The target is a DUF1883 domain-containing protein from Achromobacter sp. AONIH1, or possibly one domain of it. The site combines a stretch of loop with neighboring strands and is rich in glycine, tyrosine and arginine.

Target sequence: MDFLHKREYLHEGDVVVVDCSHRCNIWVTNDTNFSNYKNGRQYRGYGGGYTQLPARIPIPSTGYWNITLDLGGGSANIRHSIQILKA

The starting binder is a 126-residue nanobody: QVQLQESGGGLVQAGGSLRLSCAASGSISSLRPMGWYRQAPGKEREFVAGISYGGGTNYADSVKGRFTISRDNAKNTVYLQMNSLKPEDTAVYYCAVFKERELMGGPIAPSEVDYWGQGTQVTVSS

Backbone model:
């Protein structure tokens, strides 16, 4: 499954704002859960599938976070933006 | 104590639609993900759909494209719009509030659920 991925060092209270050209899955995960996502294993994170955009995802703690976008299968070019609103 | 009250179940012909509702009351429901599970006779309870407080969704593969989960945070209510119903969708449907604020990707085990509703029967005739 194709996905877009950006790893960022973020601080507690930052807000990840993601917009997409159409409905997409948006996840913000730690490194362990990003690895699970990439390998098709069970994972947890902040986000999910969004039909109302932009999605606003608050960062719960300081550290490295993985922002992923996908269309729920297949490959597609996603017109998107990822913005970080600093606390 | 959280109380969950489902409604909207019933009998429908294959190809038809139903809308389930679940109102949550009590001290804990407003920021947690909520979801739906179902249990057919003789089978284990299975994940159907989940939704985070912020509106992120997750669906079981068997219902993607046919079912839509939504929530109204002001009413602490979660909905399941079920379209293109099939006889294999026949089950008791349970409302759920999850233990953690994170939503899981993929099927979510019942052990992740904190509070269950009493269930509402959905029967899809051929």
């Amino acid at each position: 499954m194709d996905f877009l991925h950006k790893r960022e060092y973020l601080h507690e209270g930052d807000v990840v704002v993601v917009d997409c050209s159409h409905r997409c899955n948006i996840w913000v995960t730690n490194d362990t859960n990003f690895s699970n996502y990439k390998n098709g294993r069970q994972y947890r994170g902040y986000g999910g599938g969004y039909t109302q955009l932009p999605a606003r995802i608050p960062i719960p703690s300081t550290g490295y976070w993985n922002i992923t976008l996908d269309l729920g299968g297949g490959s597609a070019n996603i017109r998107h933006s990822i913005q970080i609103l600093k606390a | 104590q959280v109380q969950l009250q489902e409604s909207g179940g019933g009998l429908v012909q294959a190809g038809g639609s139903l809308r389930l509702s679940c109102a949550a009351s009590g001290s804990i429901s407003s920021l947690r993900p909520m979801g739906w599970y179902r249990q057919a006779p003789g089978k284990e309870r299975e994940f159907v759909a989940g939704i985070s407080y912020g509106g992120g969704t997750n669906y079981a593969d068997s219902v993607k494209g046919r079912f839509t989960i939504s929530r109204d945070n002001a009413k602490n209510t979660v909905y399941l719009q079920m379209n293109s119903l099939k006889p294999e969708d026949t089950a008791v449907y349970y409302c759920a509030v999850f233990k953690e604020r994170e939503l899981m990707g993929g099927p979510i085990a019942p052990s992740e659920v904190d509070y269950w509703g009493q269930g509402t029967q959905v029967t899809v005739s051929s």

Numbering is sequential along each chain, not by an antibody scheme. All structures here are models, and every effect on binding is a computed estimate with no experiment behind it.

The nanobody's CDR2 lies along target G47 to Y50, while CDR3 covers Q42 to Y46 and reaches W27. Each round modifies the parent, meaning the best design so far, and is compared with it. Substitutions are always in the binder.

Round 1 tries G56→V in CDR2: a probable impairment, and a large one. The glycine sits lightly against target G47, G48, G49 and Y50, and with valine the complex cannot be modeled reliably. A branched side chain may not fit so close to the strand.

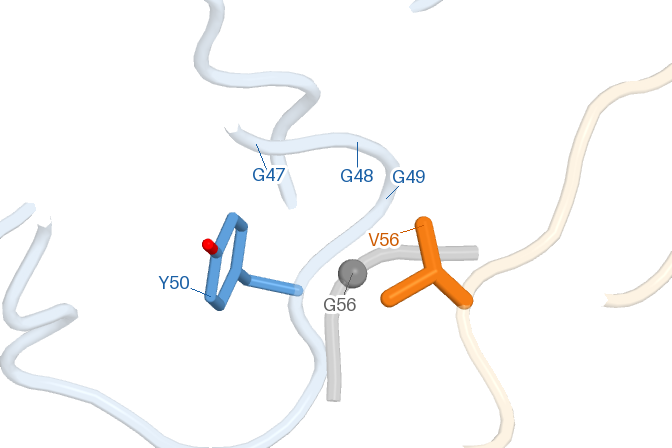
G56→V beside target G47 to Y50, with the old residue in gray, the new one in orange and the target in blue. In every panel, a dashed line is a polar contact in that particular model; some don't hold up in repeat predictions, and the text doesn't count them.

In round 2, predicted affinity after G56→A is sharply reduced. A single methyl group facing the same stretch is enough to make the pose uncertain. That suggests either no spare room or a backbone conformation that only glycine adopts easily.

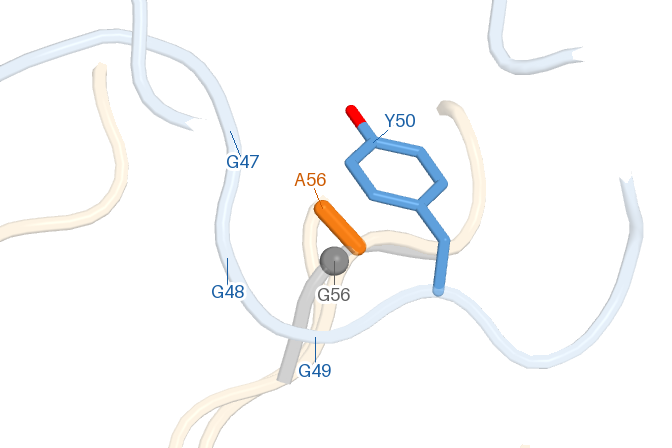
G56→A with target G47 to Y50.

Round 3 pairs R101→P + G106→I in CDR3, and the computed effect on binding is unfavorable. Neither original residue holds a steady target contact, whereas the proline rests on target Y46 and the isoleucine grazes Q42. Added contact doesn't explain a loss. Both substitutions restrict the backbone and might strain the loop, but their effects can't be separated.

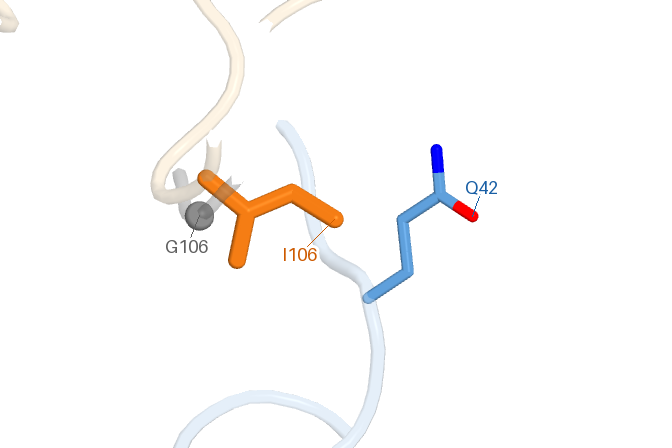
G106→I with target Q42.

With G56→Q + G105→Y in round 4, modeled affinity turns out far lower. In the parent, CDR3's G105 makes a main-chain hydrogen bond with target Y43, but the variant has no dependable binding mode. Losing G56 could be enough, given the earlier rounds, so this says little about the tyrosine.

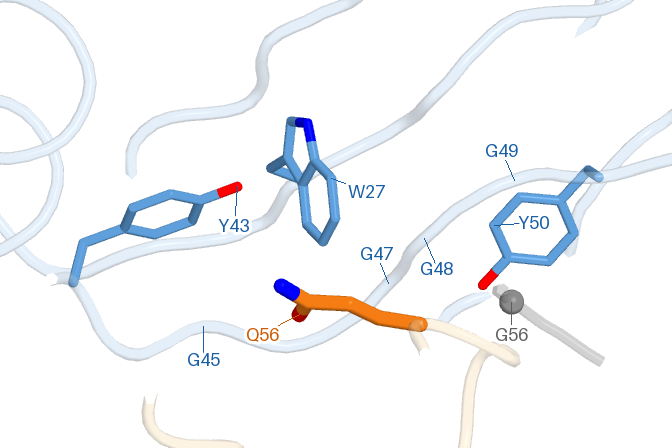
G56→Q with target G47 to Y50 and nearby W27, Y43 and G45.

Round 5 tests G105→L alone: a probable impairment. Leucine keeps the main-chain bond to target Y43, adds a hydrogen bond from its backbone to Q42, and leans against W27 and Y43. That looks like a gain on paper, and the contacts don't account for the result.

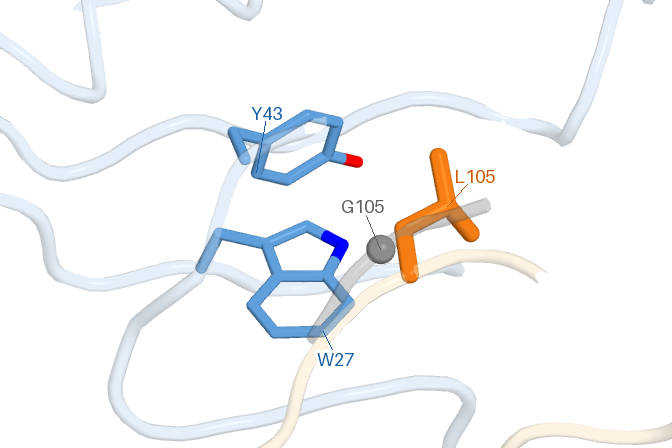
G105→L with target W27 and Y43.

After S52→L in round 6, predicted affinity is much reduced. This CDR2 serine only brushes target G47, while leucine presses against Y46 and G47. My inference is that the longer side chain crowds a spot where the chains need to lie close.

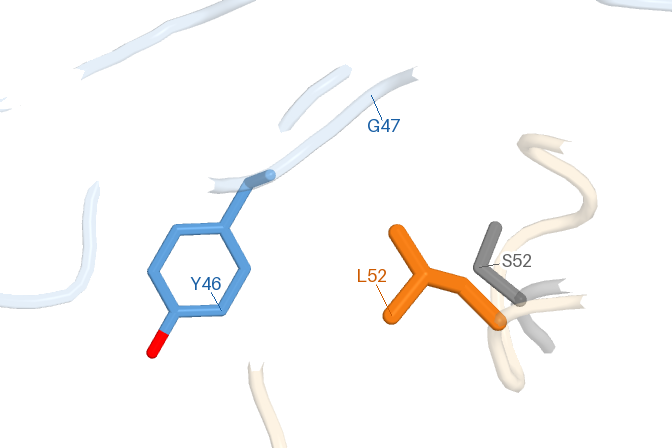
S52→L with target Y46 and G47.

For G55→L + G56→Q in round 7, the expected effect is strongly unfavorable. G55 normally skims target G49 and Y50, and with both glycines replaced the model finds no convincing placement. Since G56 changes too, the leucine can't be judged separately.

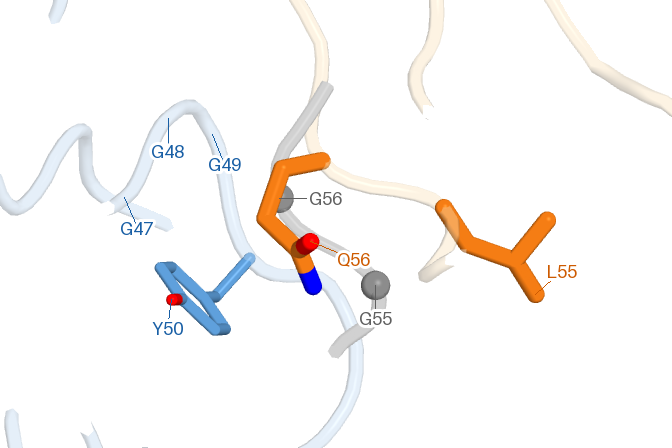
G55→L + G56→Q with target G47 to Y50.

In round 8, computed affinity following M104→L comes out lower. The CDR3 methionine lies across target Q42 and R44, but leucine reaches only R44, and binder P107 loses its backbone hydrogen bond to Q42. A long, flexible side chain probably spans those two residues better than a shorter, branched one.

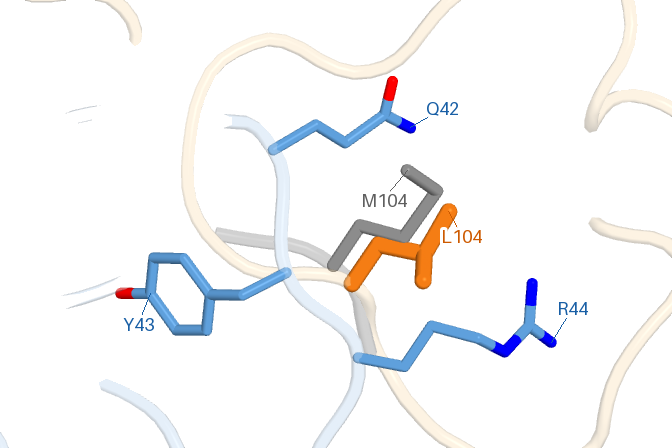
M104→L with target Q42, Y43 and R44.

Round 9 takes G105→Y by itself: a probable wash. Tyrosine keeps the main-chain bond to target Y43, settles against W27 and Y43, and bonds to Q42 through its backbone, while binder P107 loses its own bond to Q42. Gains and losses may cancel. Tyrosine is bigger than leucine yet fares better, so size alone doesn't govern this position.

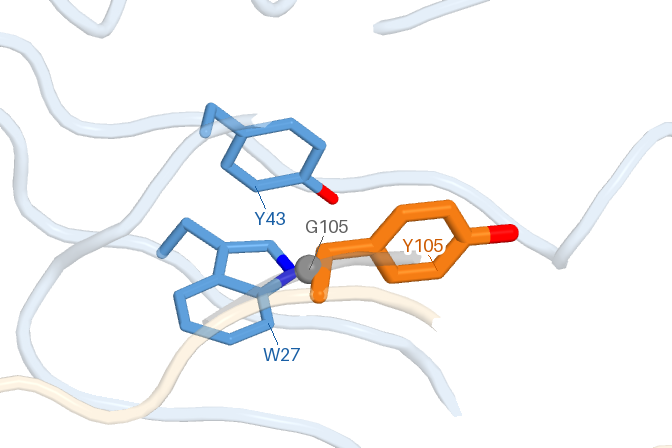
G105→Y with target W27 and Y43.

Predicted affinity after S52→V in round 10 is improved. Valine keeps serine's light touch on target G47 and extends it to Y50, and elsewhere binder E102 gains a salt bridge with target R44. A compact side chain may fill a little space without leucine's crowding, though the benefit could be indirect. This design becomes the parent.

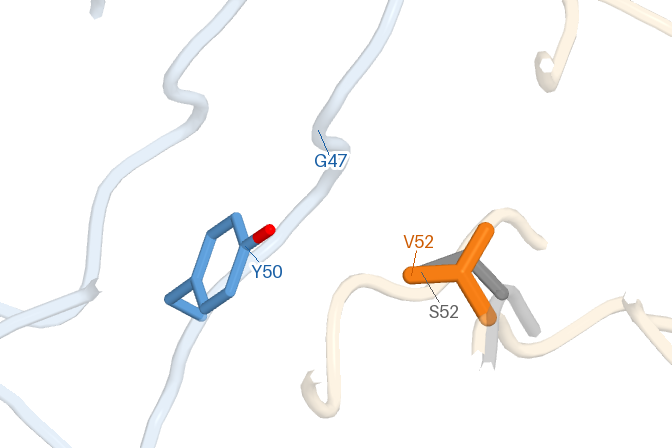
S52→V with target G47 and Y50.

Round 11 brings G56→I, whose computed effect is heavily unfavorable. Glycine's close approach to target G47 through Y50 gives way to an unresolved pose. Isoleucine branches right next to the backbone, like valine, and presumably meets the same obstacle.

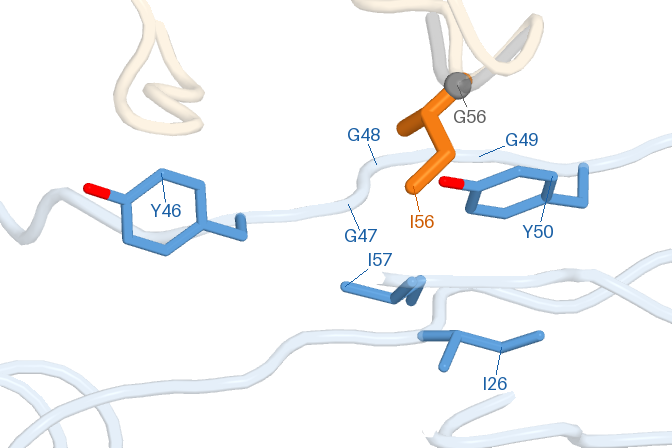
G56→I laid onto the parent's pose, with target Y46 to Y50, I26 and I57.

Following G55→D in round 12, modeled affinity is far lower. Aspartate skims target G49 and Y50 just as glycine does, so the contacts offer no explanation. The cost might lie in placing a charge there without a partner, or in losing glycine's flexibility.

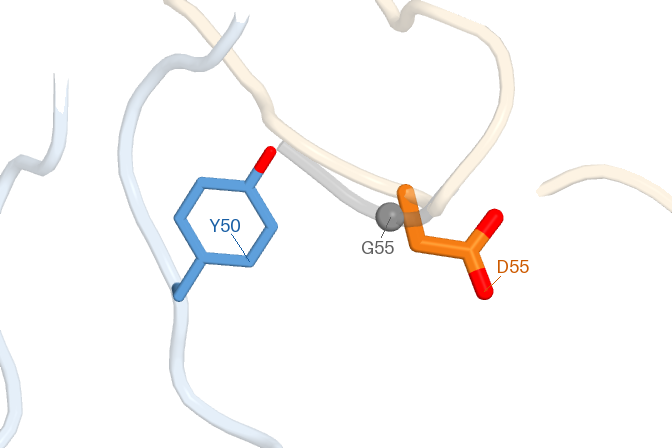
G55→D with target Y50.

Round 13 tries L103→S in CDR3: probably a severe impairment. The leucine nestles against target W27 while its main chain hydrogen-bonds with that of G45. With serine, no trustworthy complex emerges. A small polar group can't cover tryptophan's broad ring, so a hydrophobic anchor is likely lost.

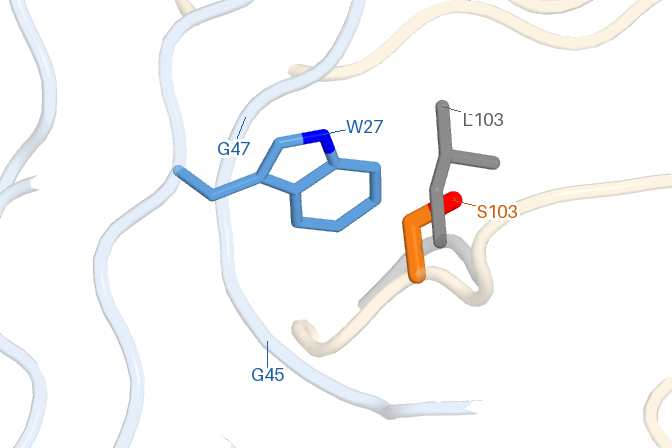
L103→S with target W27, G45 and G47.

In round 14, expected affinity after G105→P drops steeply, and the binder's placement becomes uncertain. Glycine, leucine and tyrosine all support the main-chain bond with target Y43. Proline has no amide hydrogen to donate and locks the backbone, either of which could disrupt that pairing.

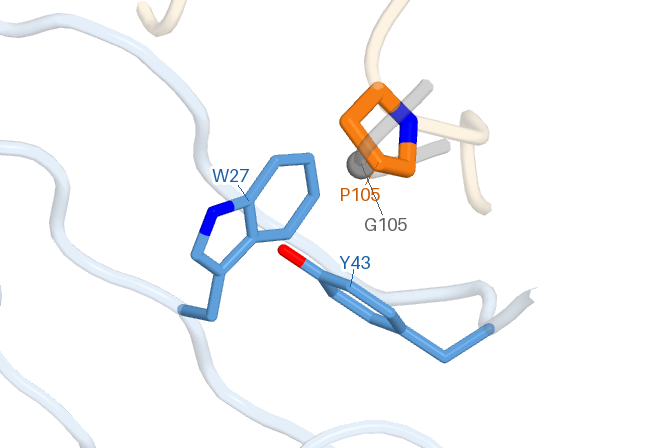
G105→P with target W27 and Y43.

The predicted effect of T57→A in round 15 is unfavorable. This CDR2 threonine holds the backbone of target G49 through both its main chain and its hydroxyl. Alanine keeps only the main-chain bond, which points to the hydroxyl as a useful contributor.

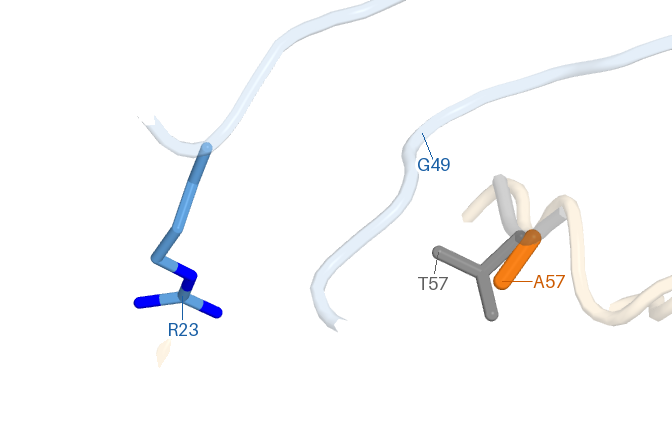
T57→A with target R23 and G49.

With G105→S in round 16, computed affinity turns out higher. Serine retains the main-chain pairing with target Y43, rests against that residue and bonds to its backbone through the hydroxyl. Its own backbone also bonds to Q42. Leucine and tyrosine made that Q42 bond too, so the hydroxyl bond is the likeliest advantage. The new parent carries V52 and S105.

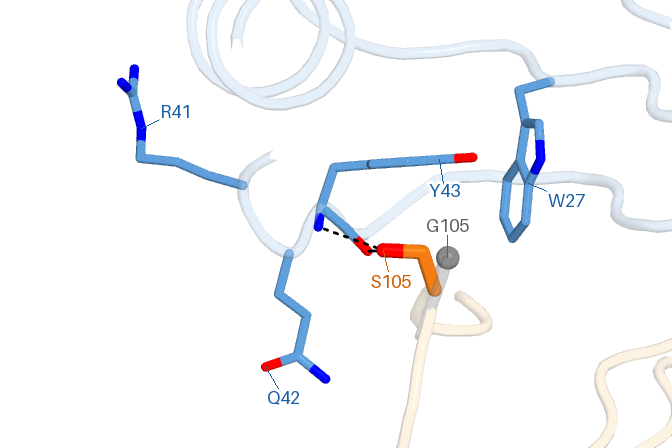
G105→S with target W27, R41, Q42 and Y43.

Round 17 tests L103→R: a probable impairment, and a major one. Leucine's contact with target W27 and main-chain bond to G45 are replaced by a pose too uncertain to interpret. Arginine can stack on tryptophan in other settings, but together with the serine result, this suggests a need for a nonpolar side chain.

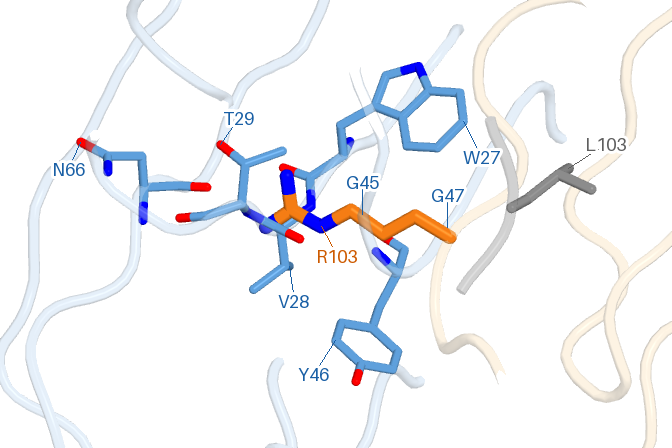
L103→R laid onto the parent's pose, with target W27, G45 to G47 and their neighbors.

After V52→S + G54→N in round 18, predicted affinity is improved. The restored serine now hydrogen-bonds to the backbone of target G47, which valine only brushed. At CDR2 position 54, glycine grazed only Y50, while asparagine also lightly reaches R56 and P58. Serine lost to valine earlier, so its value may depend on its neighbors, but neither substitution is tested alone on this parent. Both carry forward.

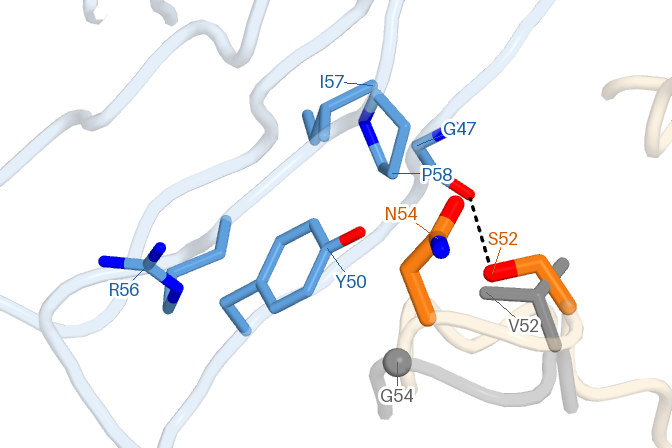
V52→S + G54→N with target G47, Y50, R56, I57 and P58.

In round 19, the modeled effect of G56→Q is strongly unfavorable. In this parent, G56 makes a backbone hydrogen bond to target Y50, and glutamine leaves no reliable complex. A flexible polar side chain evidently does no better here than the nonpolar ones.

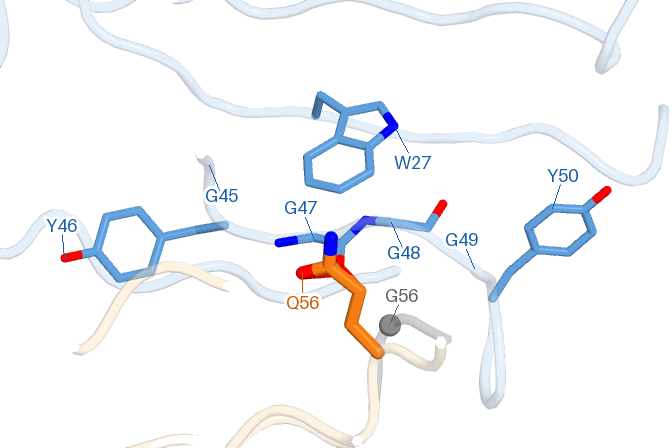
G56→Q with target W27 and G45 to Y50.

The best design overall is the one from round 18. With position 52 back to serine, it differs from the start only by G54→N + G105→S. It is predicted to bind far better than the starting nanobody, and its interface is modeled with confidence.

Final sequence: QVQLQESGGGLVQAGGSLRLSCAASGSISSLRPMGWYRQAPGKEREFVAGISYNGGTNYADSVKGRFTISRDNAKNTVYLQMNSLKPEDTAVYYCAVFKERELMSGPIAPSEVDYWGQGTQVTVSS

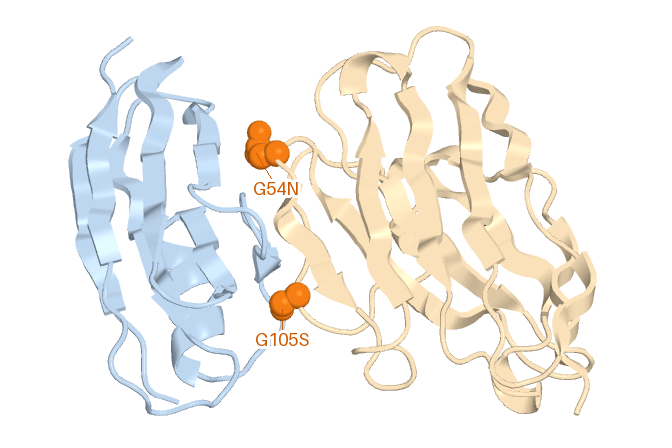
The final complex, with the target in pale blue, the binder in pale orange and the side chains that differ from the start as orange spheres.

For this target, the predictions favor a binder that lies close enough to hydrogen-bond with exposed backbone. In CDR2, that means glycine at 56 against target G47 to Y50, glycine retained at 55, and threonine's hydroxyl at 57 for target G49. Position 52 suits a compact residue, with serine alongside N54 the best combination seen.

In CDR3, they favor hydrophobic leucine at 103 on target W27, flexible methionine at 104 across Q42 and R44, and serine at 105 bonding to the backbone of Y43. Binder E102 lies along target R44 to Y46, P107 bonds to Q42, and E112 forms a salt bridge with R44, though none of these was substituted.

The models argue against any side chain at 56, aspartate at 55, leucine at 52 or 104, polar or charged residues at 103, proline or leucine at 105, and the P101 and I106 pairing. Extra contact from a bulkier residue is often no gain here, and well-placed hydroxyls on small side chains look like the better bet.